An exposed strand edge lined with acidic residues poses a mixed chemical problem. A binder has to satisfy backbone hydrogen bonds and cover small hydrophobic patches while accommodating charges that prefer water. Here that surface belonged to large ribosomal subunit protein bL21 from Lactobacillus johnsonii, and the binder was an antibody Fv.

Target: MYAVIKTGGKQYKVAKGDSVFVEKLEVKPGDEVTFDEVILVNDGKSTKIGTPVVEGAKVVAKVEKQGKEKKVVTFKYKPKKHSHTKYGHRQPYTKVTIESIEA

Starting design: VH: QVQLVQSGAEVKKPGSSVKVSCKASGYSITGSSINWVRQAPGQGLEYLGIIRPAFGDTNYNEKFKGRVTITADKSTSTAYMELSSLRSEDTAVYYCAREKLVIGKIVLKLMVWGQGTMVTVSS VL: DVVMTQSPLSLPVTLGQPASISCRSSQSLVSDFGNTDLYWFQQRPGQSPRRLIYQASKRDSGVPDRFSGSGSGTDFTLKISRVEAEDVGVYYCMQDLHSPNTFGQGTKLEIK

Modelled complex:
């Protein structure tokens, strides 16, 4: 069983027990959070797809930590200039553990 | 309307125990924390502790550690606070409060209080 | 335990006038992630407490905009821009960064 949640403008495929690094949330380690924007639920046999969300579906997670990645190195192609985004900026994230998917 | 409903008032003798219930009607208590707070007559608020029912962890105010036990029954959506070895100083209104953090298009911090349970400890 | 000190403890106010309540903590309430875990509660006579402000300055749902919270670190203020009769009650600050959660002594707001 898995779900796709939307948070921080990004989508994440999640299953119970997964560690997931989502866009930073204003939460503390140890907090229990409920994601209510569930786009898709697959129970192993069938798929429910949201219009835009799956009604009544929720994903419960525990906040493990707040952090930043060591660096982000990107090259974006632009014909008239080369990217100077080689310098990494640590991207903020919230690490969560998926406790349950309720559908 | 959906609220937290606490058990009724109790009169207890010193040295006994009391167990106060806090039922969430129409909501699961998973995905939320249940806090317990008391207020002696004419006094301010005092924190007792918390449970997170989804994983069962608790944290207690050290002043009450050894006397307070907080539990939850997910199947009945009910939390409990038990205070043992009661003293006259434990006479108070006992409140439960449910806090839930919902992550959707906006982040919502939701808090609902029970109506309070008067516990009177007298000989 | 973190000590929360409120001032004043009794606050008589004329209807329509502003009110200001101070709360000082014995330790910083700013987390490692920049959150400020300071809360304000209102308890009207004979009622359960109601949360007004979370994270020092954010109003809870349904709280009138005449209530505002401010402050940083250890010094915090709850302001009511124009006191109304329904604002009578006791106001508590609470911290939720250091275990256990602790409350201020309360400030009783009364109409003169």
């Amino acid at each position: 069983m898995y779900a796709v949640i939307k948070t921080g403008g990004k989508q994440y495929k999640v299953a119970k027990g997964d560690s997931v690094f989502v866009e930073k949330l204003e939460v503390k380690p140890g907090d229990e959070v409920t994601f209510d924007e569930v786009i898709l639920v697959n129970d192993g046999k069938s798929t429910k797809i949201g219009t835009p969300v799956v009604e009544g579906a929720k994903v419960v997670a525990k906040v493990e930590k707040q952090g930043k990645e060591k660096k982000v190195v990107t090259f974006k192609y632009k014909p008239k200039k080369h990217s100077h985004t080689k310098y990494g900026h640590r991207q903020p994230y919230t690490k969560v553990t998926i406790e349950s998917i309720e559908a | 309307q959906v609220q937290l409903v606490q058990s009724g008032a109790e009169v207890k003798k010193p040295g006994s125990s009391v167990k106060v219930s806090c039922k969430a009607s129409g909501y699961s208590i998973t995905g939320s924390s249940i806090n317990w707070v008391r207020q002696a007559p004419g006094q301010g608020l005092e924190y007792l502790g918390i449970i997170r029912p989804a994983f069962g962890d608790t944290n207690y105010n050290e002043k009450f550690k050894g006397r307070v036990t907080i539990t939850a029954d997910k199947s009945t959506s009910t939390a409990y606070m038990e205070l043992s070895s009661l003293r006259s100083e434990d006479t108070a209104v006992y409140y439960c409060a449910r806090e839930k953090l919902v992550i959707g298009k906006i982040v919502l911090k939701l808090m609902v209080w029970g109506q309070g349970t008067m516990v009177t400890v007298s000989s | 335990d973190v000590v929360m000190t409120q001032s004043p403890l009794s606050l008589p106010v004329t209807l329509g006038q502003p009110a200001s309540i101070s709360c000082r903590s014995s330790q910083s309430l700013v987390s490692d992630f920049g959150n400020t875990d300071l809360y304000w509660f209102q308890q009207r006579p004979g009622q359960s407490p109601r949360r007004l402000i979370y994270q020092a300055s954010k109003r809870d749902s349904g709280v009138p905009d005449r209530f505002s919270g401010s402050g940083s670190g250890t010094d915090f203020t709850l302001k009511i821009s124009r006191v109304e009769a329904e604002d009578v009650g006791v106001y508590y600050c609470m911290q939720d960064l250091h275990s256990p959660n602790t409350f201020g002594q309360g400030t009783k707001l009364e109409i003169k």

All structures and binding outcomes below were computed, and none was measured. Numbering runs sequentially along each chain. Antibody residues are marked heavy or light, and unmarked residues belong to the target.

## Mutant 1

Heavy L101I changed a CDR-H3 leucine that rested against the target's Val27 and Val33 and paired backbones with Thr34. The complex was predicted to bind far more tightly than the starting design's, making this mutant the current lead. Isoleucine kept the pairing and contacted Asp31 and Val33, while heavy Ile103 also reached Val33. Beta-branched residues favor extended backbones, which may have steadied the loop along the target strand.

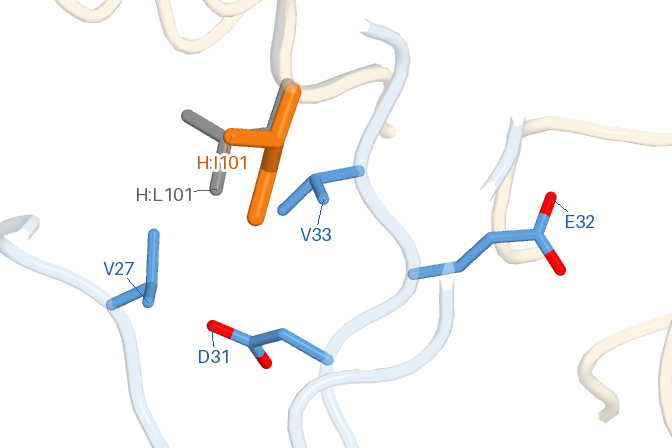
Heavy L101I near Val27, Asp31 and Val33, with the old side chain gray, the new one orange and target residues blue. Each close-up shows one of several predicted models, with close polar atoms joined by dashes; some don't hold up in repeat predictions, and the text doesn't count them.

## Mutant 2

In heavy G31A+R52N+F55Y, the original glycine hydrogen-bonded to Glu32, the arginine to the Gly30 backbone, and the phenylalanine lay against Glu32, Lys62 and Glu99. Predicted binding deteriorated sharply. The antibody shifted, with alanine touching Val60, tyrosine bonding to Glu99 and asparagine only grazing the target. Losing arginine's reach is a plausible cause, though the mutations were not separated.

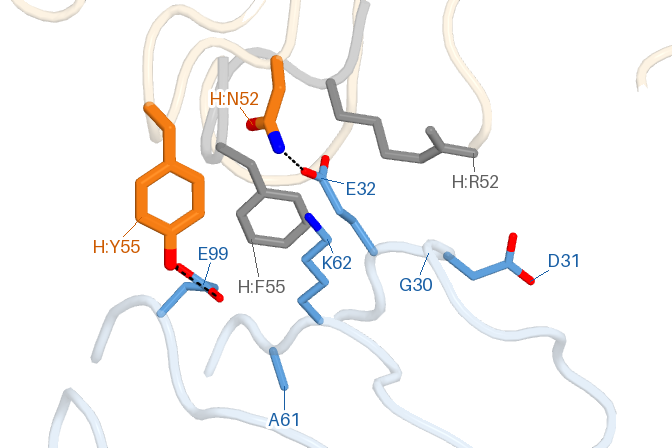
Heavy R52N+F55Y with Gly30, Glu32, Lys62 and Glu99.

## Mutant 3

Light D37F replaced a CDR-L1 aspartate that only brushed Lys28 in the current lead. The modelled consequence was preserved binding, and the mutation was set aside. The ring settled against Lys28, perhaps trading weak charge attraction for packing of similar value.

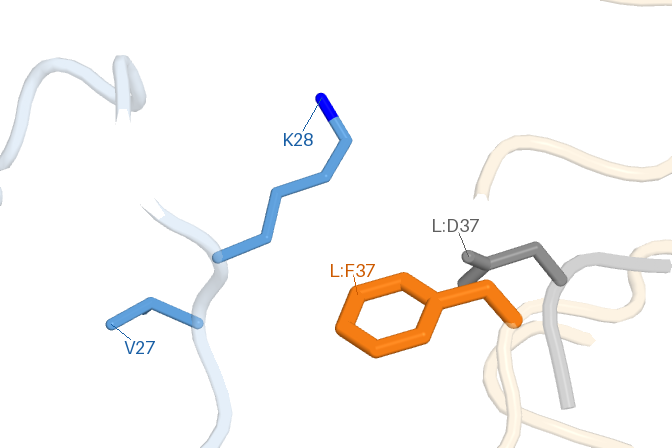
Light D37F beside Val27 and Lys28.

## Mutant 4

Heavy P53T altered a CDR-H2 proline with no lasting target contact. It was predicted to favor complex formation and joined the current lead. The threonine backbone hydrogen-bonded to Glu32, and heavy Arg52 packed there too, although heavy Ser32 lost its bond to that glutamate. Proline lacks a backbone NH, so supplying one probably helped.

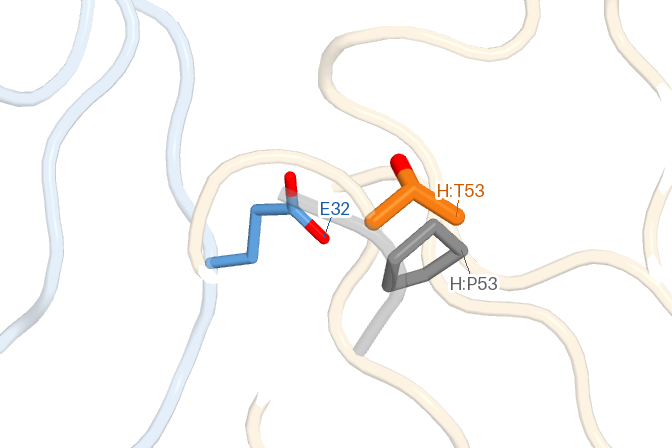
Heavy P53T beside Glu32.

## Mutant 5

Heavy V102N+I103M with light F33Y changed a valine touching Asp36, an isoleucine against Leu25, Val33 and Phe35, and a ring contacting Lys24, Glu26 and Gln66. The modelled complex bound far less tightly than the current lead. Asparagine gained a hydrogen bond to Asp36, but methionine lost Val33 and tyrosine retained only Gln66. Removing two beta-branched residues may have loosened the strand pairing.

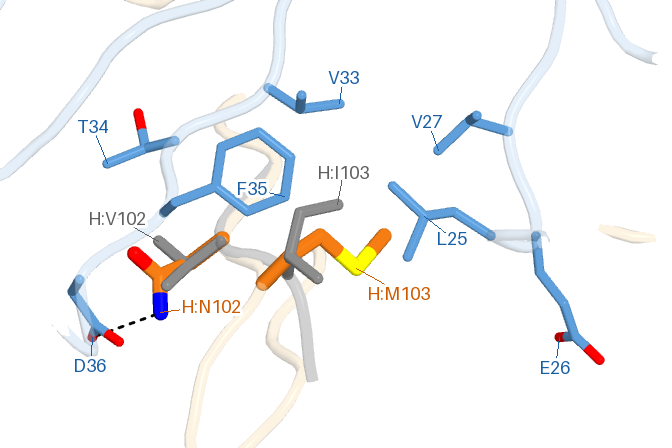
Heavy V102N+I103M with Leu25, Val33, Phe35 and Asp36.

## Mutant 6

Heavy K109Y with light N35T+D37F replaced a lysine close to the like-charged Lys28, plus two residues that skimmed Glu26 and Lys28. Predicted binding improved, and all three mutations entered the current lead. Tyrosine hydrogen-bonded to the Glu26 backbone, threonine also bonded to Glu26, and phenylalanine leaned on Lys28. Less repulsion and better polar pairing could explain the gain, since light D37F alone had been neutral.

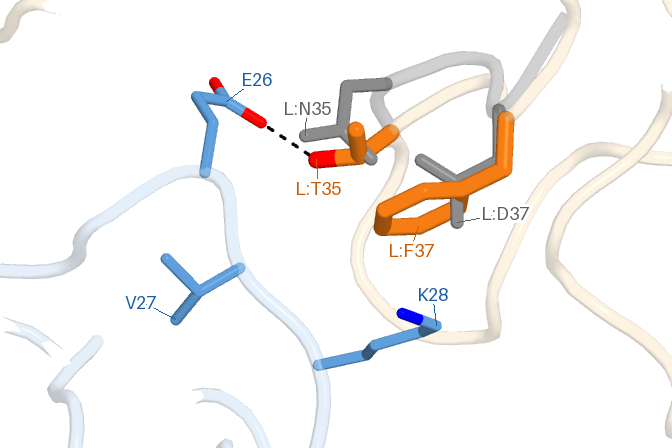
Light N35T+D37F near Glu26 and Lys28, with the old binder overlaid on the new pose.

## Mutant 7

Heavy G31T added a side chain where CDR-H1 grazed Glu32, Thr34 and Val60. The computed consequence was preserved binding, so the current lead stayed. Threonine met Val60, but lost CDR-H2 contacts with Gly30 and Glu32 may have offset that.

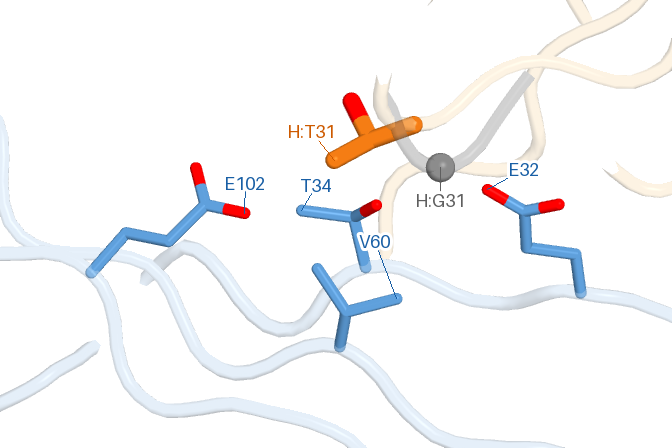
Heavy G31T with Glu32, Thr34 and Val60.

## Mutant 8

Light F37L exchanged the ring lying against Lys28. In the model it left complex formation unaffected, and it was not kept. Leucine covered the same lysine, suggesting that this contact did not require aromaticity.

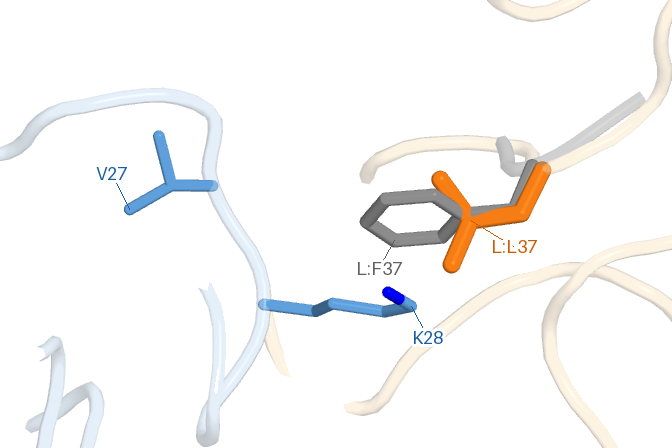
Light F37L beside Val27 and Lys28.

## Mutant 9

Heavy S32R+V102K with light F33L changed a serine near Glu32, the valine on Asp36, and the ring on Gln66 and Gly67. The complex was predicted to bind much less tightly. Lysine formed a salt bridge with Asp36 and leucine kept Gln66, but the new arginine found little to hold, and heavy Arg52 lost its bridge to Asp31. The valine's strand-friendly shape may have mattered more than an added charge pair.

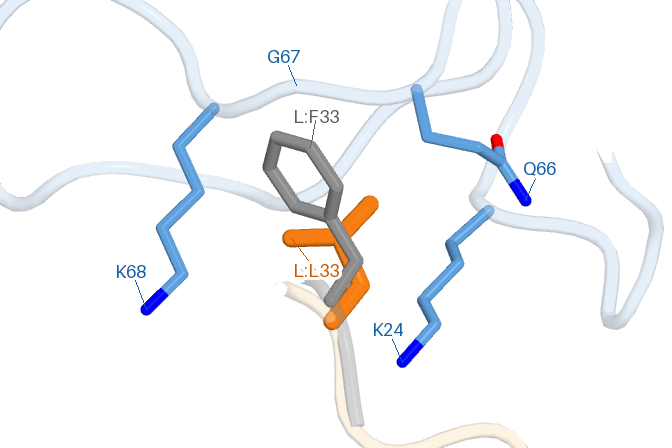
Light F33L with Lys24, Gln66 and Gly67.

## Mutant 10

Heavy Y109G removed the tyrosine bonded to the Glu26 backbone. Modelled binding deteriorated. Glycine made no stable contact, and nearby packing on Glu26 and Val27 disappeared, so the tyrosine probably supported its neighbors as well as supplying a hydrogen bond.

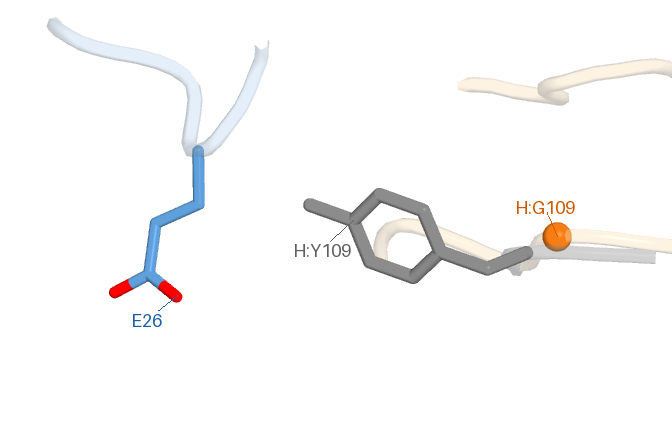
Heavy Y109G beside Glu26.

## Mutant 11

Heavy A54N+K100E+V107Y replaced an alanine whose backbone bonded to Glu32, a lysine against Thr34, and a valine just reaching Leu25. The predicted consequence was greatly weakened binding. Asparagine bonded to Ser100, glutamate bridged to the target's Lys58, and tyrosine covered Leu25, but two CDR-H2 backbone bonds to Glu32 vanished. That loss, or extra negative charge facing an acidic surface, may have outweighed the gains.

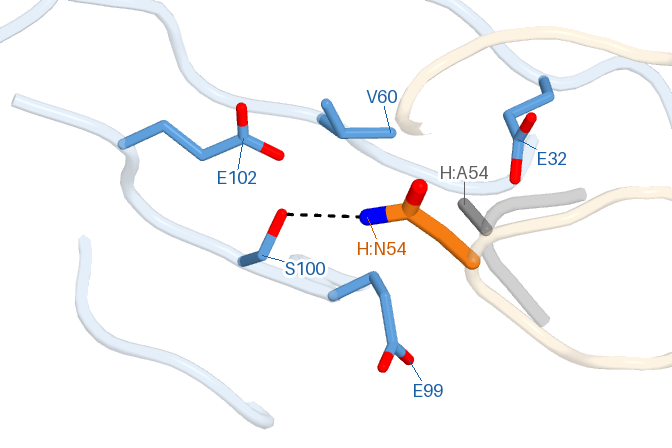
Heavy A54N with Glu32, Val60, Glu99 and Ser100.

## Mutant 12

Heavy T30R lengthened a CDR-H1 residue in marginal contact with Glu102. It was predicted to leave complex formation unaffected and was not adopted. Arginine bridged to both Glu99 and Glu102, but such peripheral charge pairs may only repay the cost of displacing water.

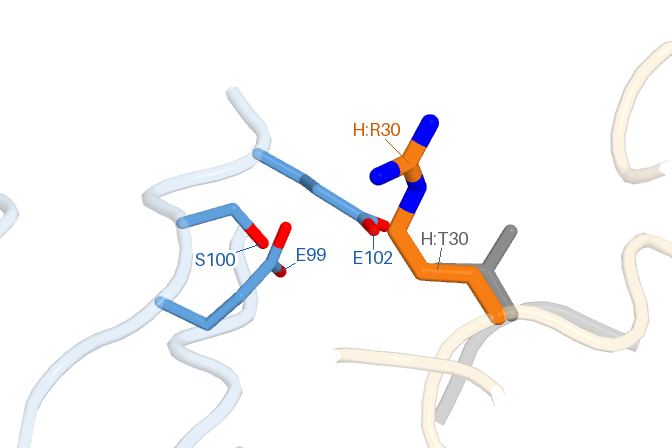
Heavy T30R near Glu99 and Glu102.

## Mutant 13

Heavy T30S+I103V with light D96N changed the threonine near Glu102, the isoleucine spanning Leu25 and Val33 through Phe35, and a CDR-L3 aspartate bridged to Lys28. The modelled complex bound about as tightly as the current lead, which stayed. Serine bonded to Glu102, valine retained the strand pairing, and a backbone bond to Lys28 replaced the salt bridge. These conservative swaps apparently preserved what mattered.

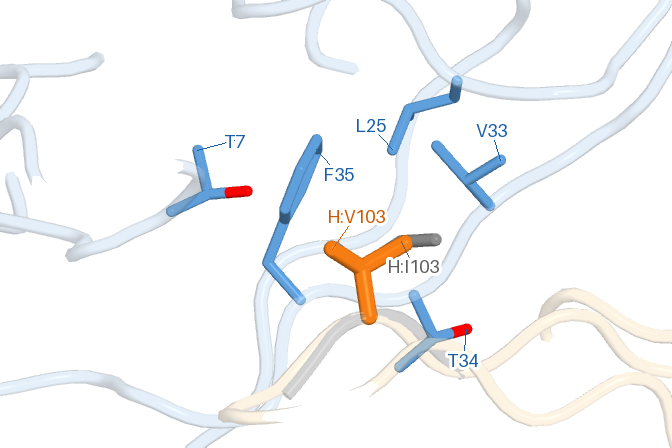
Heavy I103V with Leu25, Val33, Thr34 and Phe35.

## Mutant 14

Heavy K100E+I103V+Y109G altered the lysine on Thr34, the isoleucine over the hydrophobic patch, and the tyrosine bonded to Glu26. Predicted binding deteriorated severely. Glutamate again reached the target's Lys58, but glycine lost Glu26 and valine lacked the backbone bond to Asp36. Removing tyrosine probably explained part of the drop, and the added acid may have compounded it.

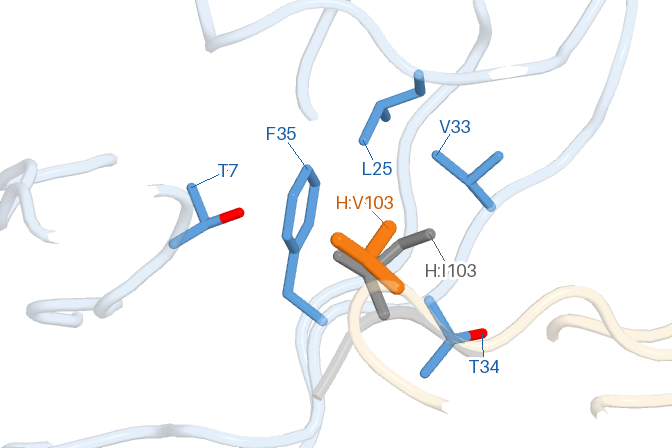
Heavy I103V near Leu25, Val33 and Phe35.

## Mutant 15

Heavy I103V alone trimmed the side chain touching Leu25, Val33, Thr34 and Phe35. The expected consequence was preserved binding, and isoleucine stayed. Valine held both backbone bonds and most of the packing, suggesting that a smaller beta-branched residue sufficed.

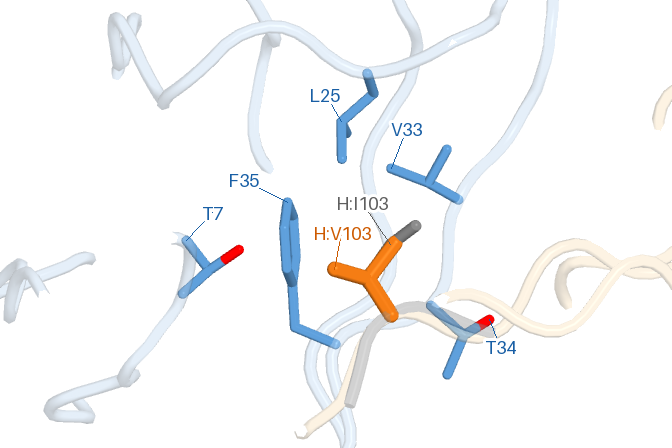
Heavy I103V beside Thr7, Leu25, Val33 and Phe35.

## Mutant 16

Heavy A54V+F55G with light F33L changed the alanine bonded to Glu32 and two rings, one on Ala61, Lys62 and Glu99, the other on Gln66 and Gly67. Computed complex formation was essentially unaffected, leaving the current lead in place. Both heavy positions kept their backbone bonds to Glu32. Valine's packing on Glu32, Val60 and Glu99, and leucine's on Lys24, Gln66, Lys68 and Pro92, may have compensated for the rings.

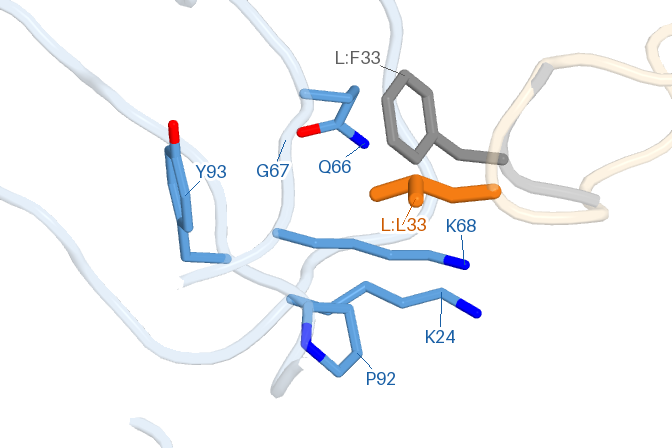
Light F33L with Lys24, Gln66, Lys68 and Pro92.

## Mutant 17

Heavy G104R+K105Y+V107E replaced a CDR-H3 glycine skimming Asp36 and Glu37, a lysine bridged to Glu37, and the valine near Leu25. The complex was predicted to bind less tightly. Arginine bridged to Asp36 and glutamate contacted Leu25 and Glu26, but the Glu37 bridge disappeared and heavy Ile103 lost some packing. Replacing glycine may also have strained the loop's turn.

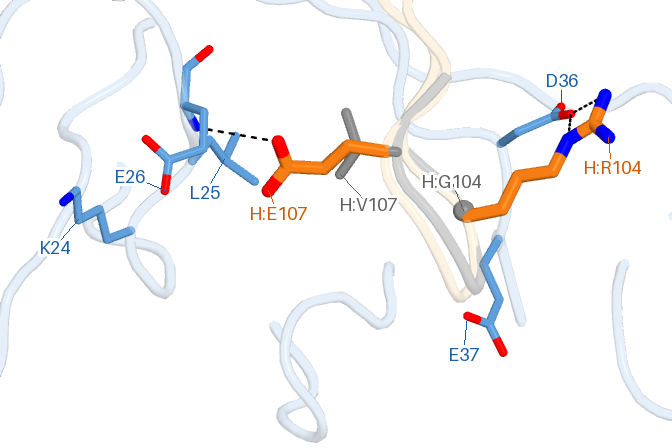
Heavy G104R+V107E with Leu25, Glu26, Asp36 and Glu37.

## Mutant 18

Heavy F55K swapped the ring resting on Ala61, Lys62 and Glu99. Predicted binding remained about the same, and the mutation was not kept. Lysine maintained the backbone bond to Glu32 and lay against Glu99, suggesting that the main chain mattered more here than the ring.

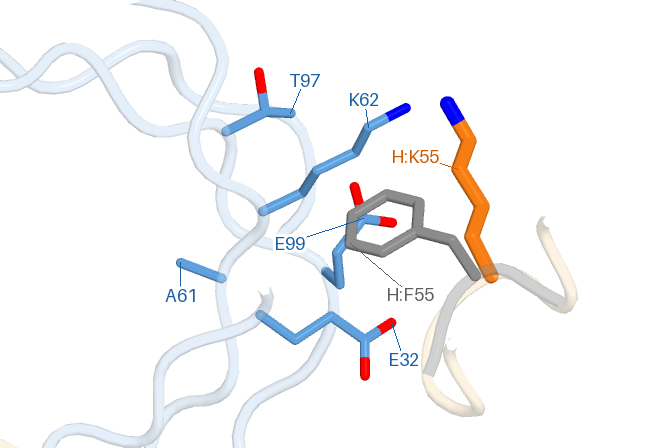
Heavy F55K with Glu32, Ala61, Lys62 and Glu99.

## What this target wants

Mutant 6 was the best design overall, with far stronger predicted binding than the start and a confidently modelled interface. It carried heavy P53T+L101I+K109Y and light N35T+D37F.

Final design: VH: QVQLVQSGAEVKKPGSSVKVSCKASGYSITGSSINWVRQAPGQGLEYLGIIRTAFGDTNYNEKFKGRVTITADKSTSTAYMELSSLRSEDTAVYYCAREKIVIGKIVLYLMVWGQGTMVTVSS VL: DVVMTQSPLSLPVTLGQPASISCRSSQSLVSDFGTTFLYWFQQRPGQSPRRLIYQASKRDSGVPDRFSGSGSGTDFTLKISRVEAEDVGVYYCMQDLHSPNTFGQGTKLEIK

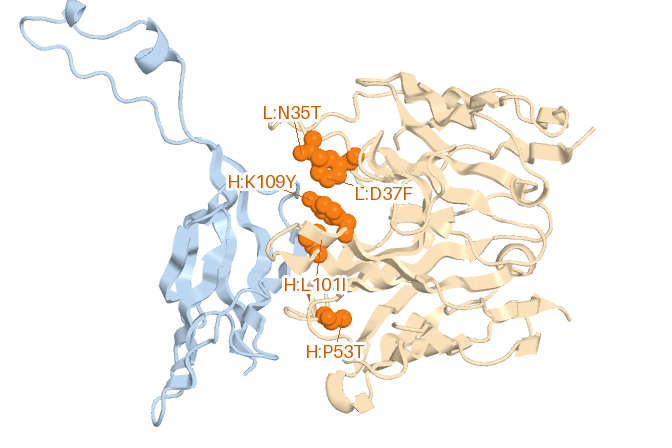
The final complex, with the target pale blue, the binder pale orange and side chains that differ from the start as orange spheres.

The predictions favored a CDR-H3 that paired its backbone with Thr34 and Asp36 and covered Leu25, Val27, Val33 and Phe35 with beta-branched hydrophobic side chains: isoleucine at heavy 101, and isoleucine or valine at heavy 103. They also favored CDR-H2 backbone donors around Glu32, with threonine preferred to proline at heavy 53, and heavy Tyr109 bonded to Glu26, accompanied by light Thr35. Either phenylalanine or leucine at light 37 suited Lys28, while heavy 30 and 55 tolerated varied side chains.

The models argued against glycine at heavy 109 and, on evidence from combined mutations only, against replacing heavy Arg52 or Val102, placing an acid at heavy 100, or rebuilding the CDR-H3 turn. Extra salt bridges were no reliable route to tighter predicted binding, even on this charged surface.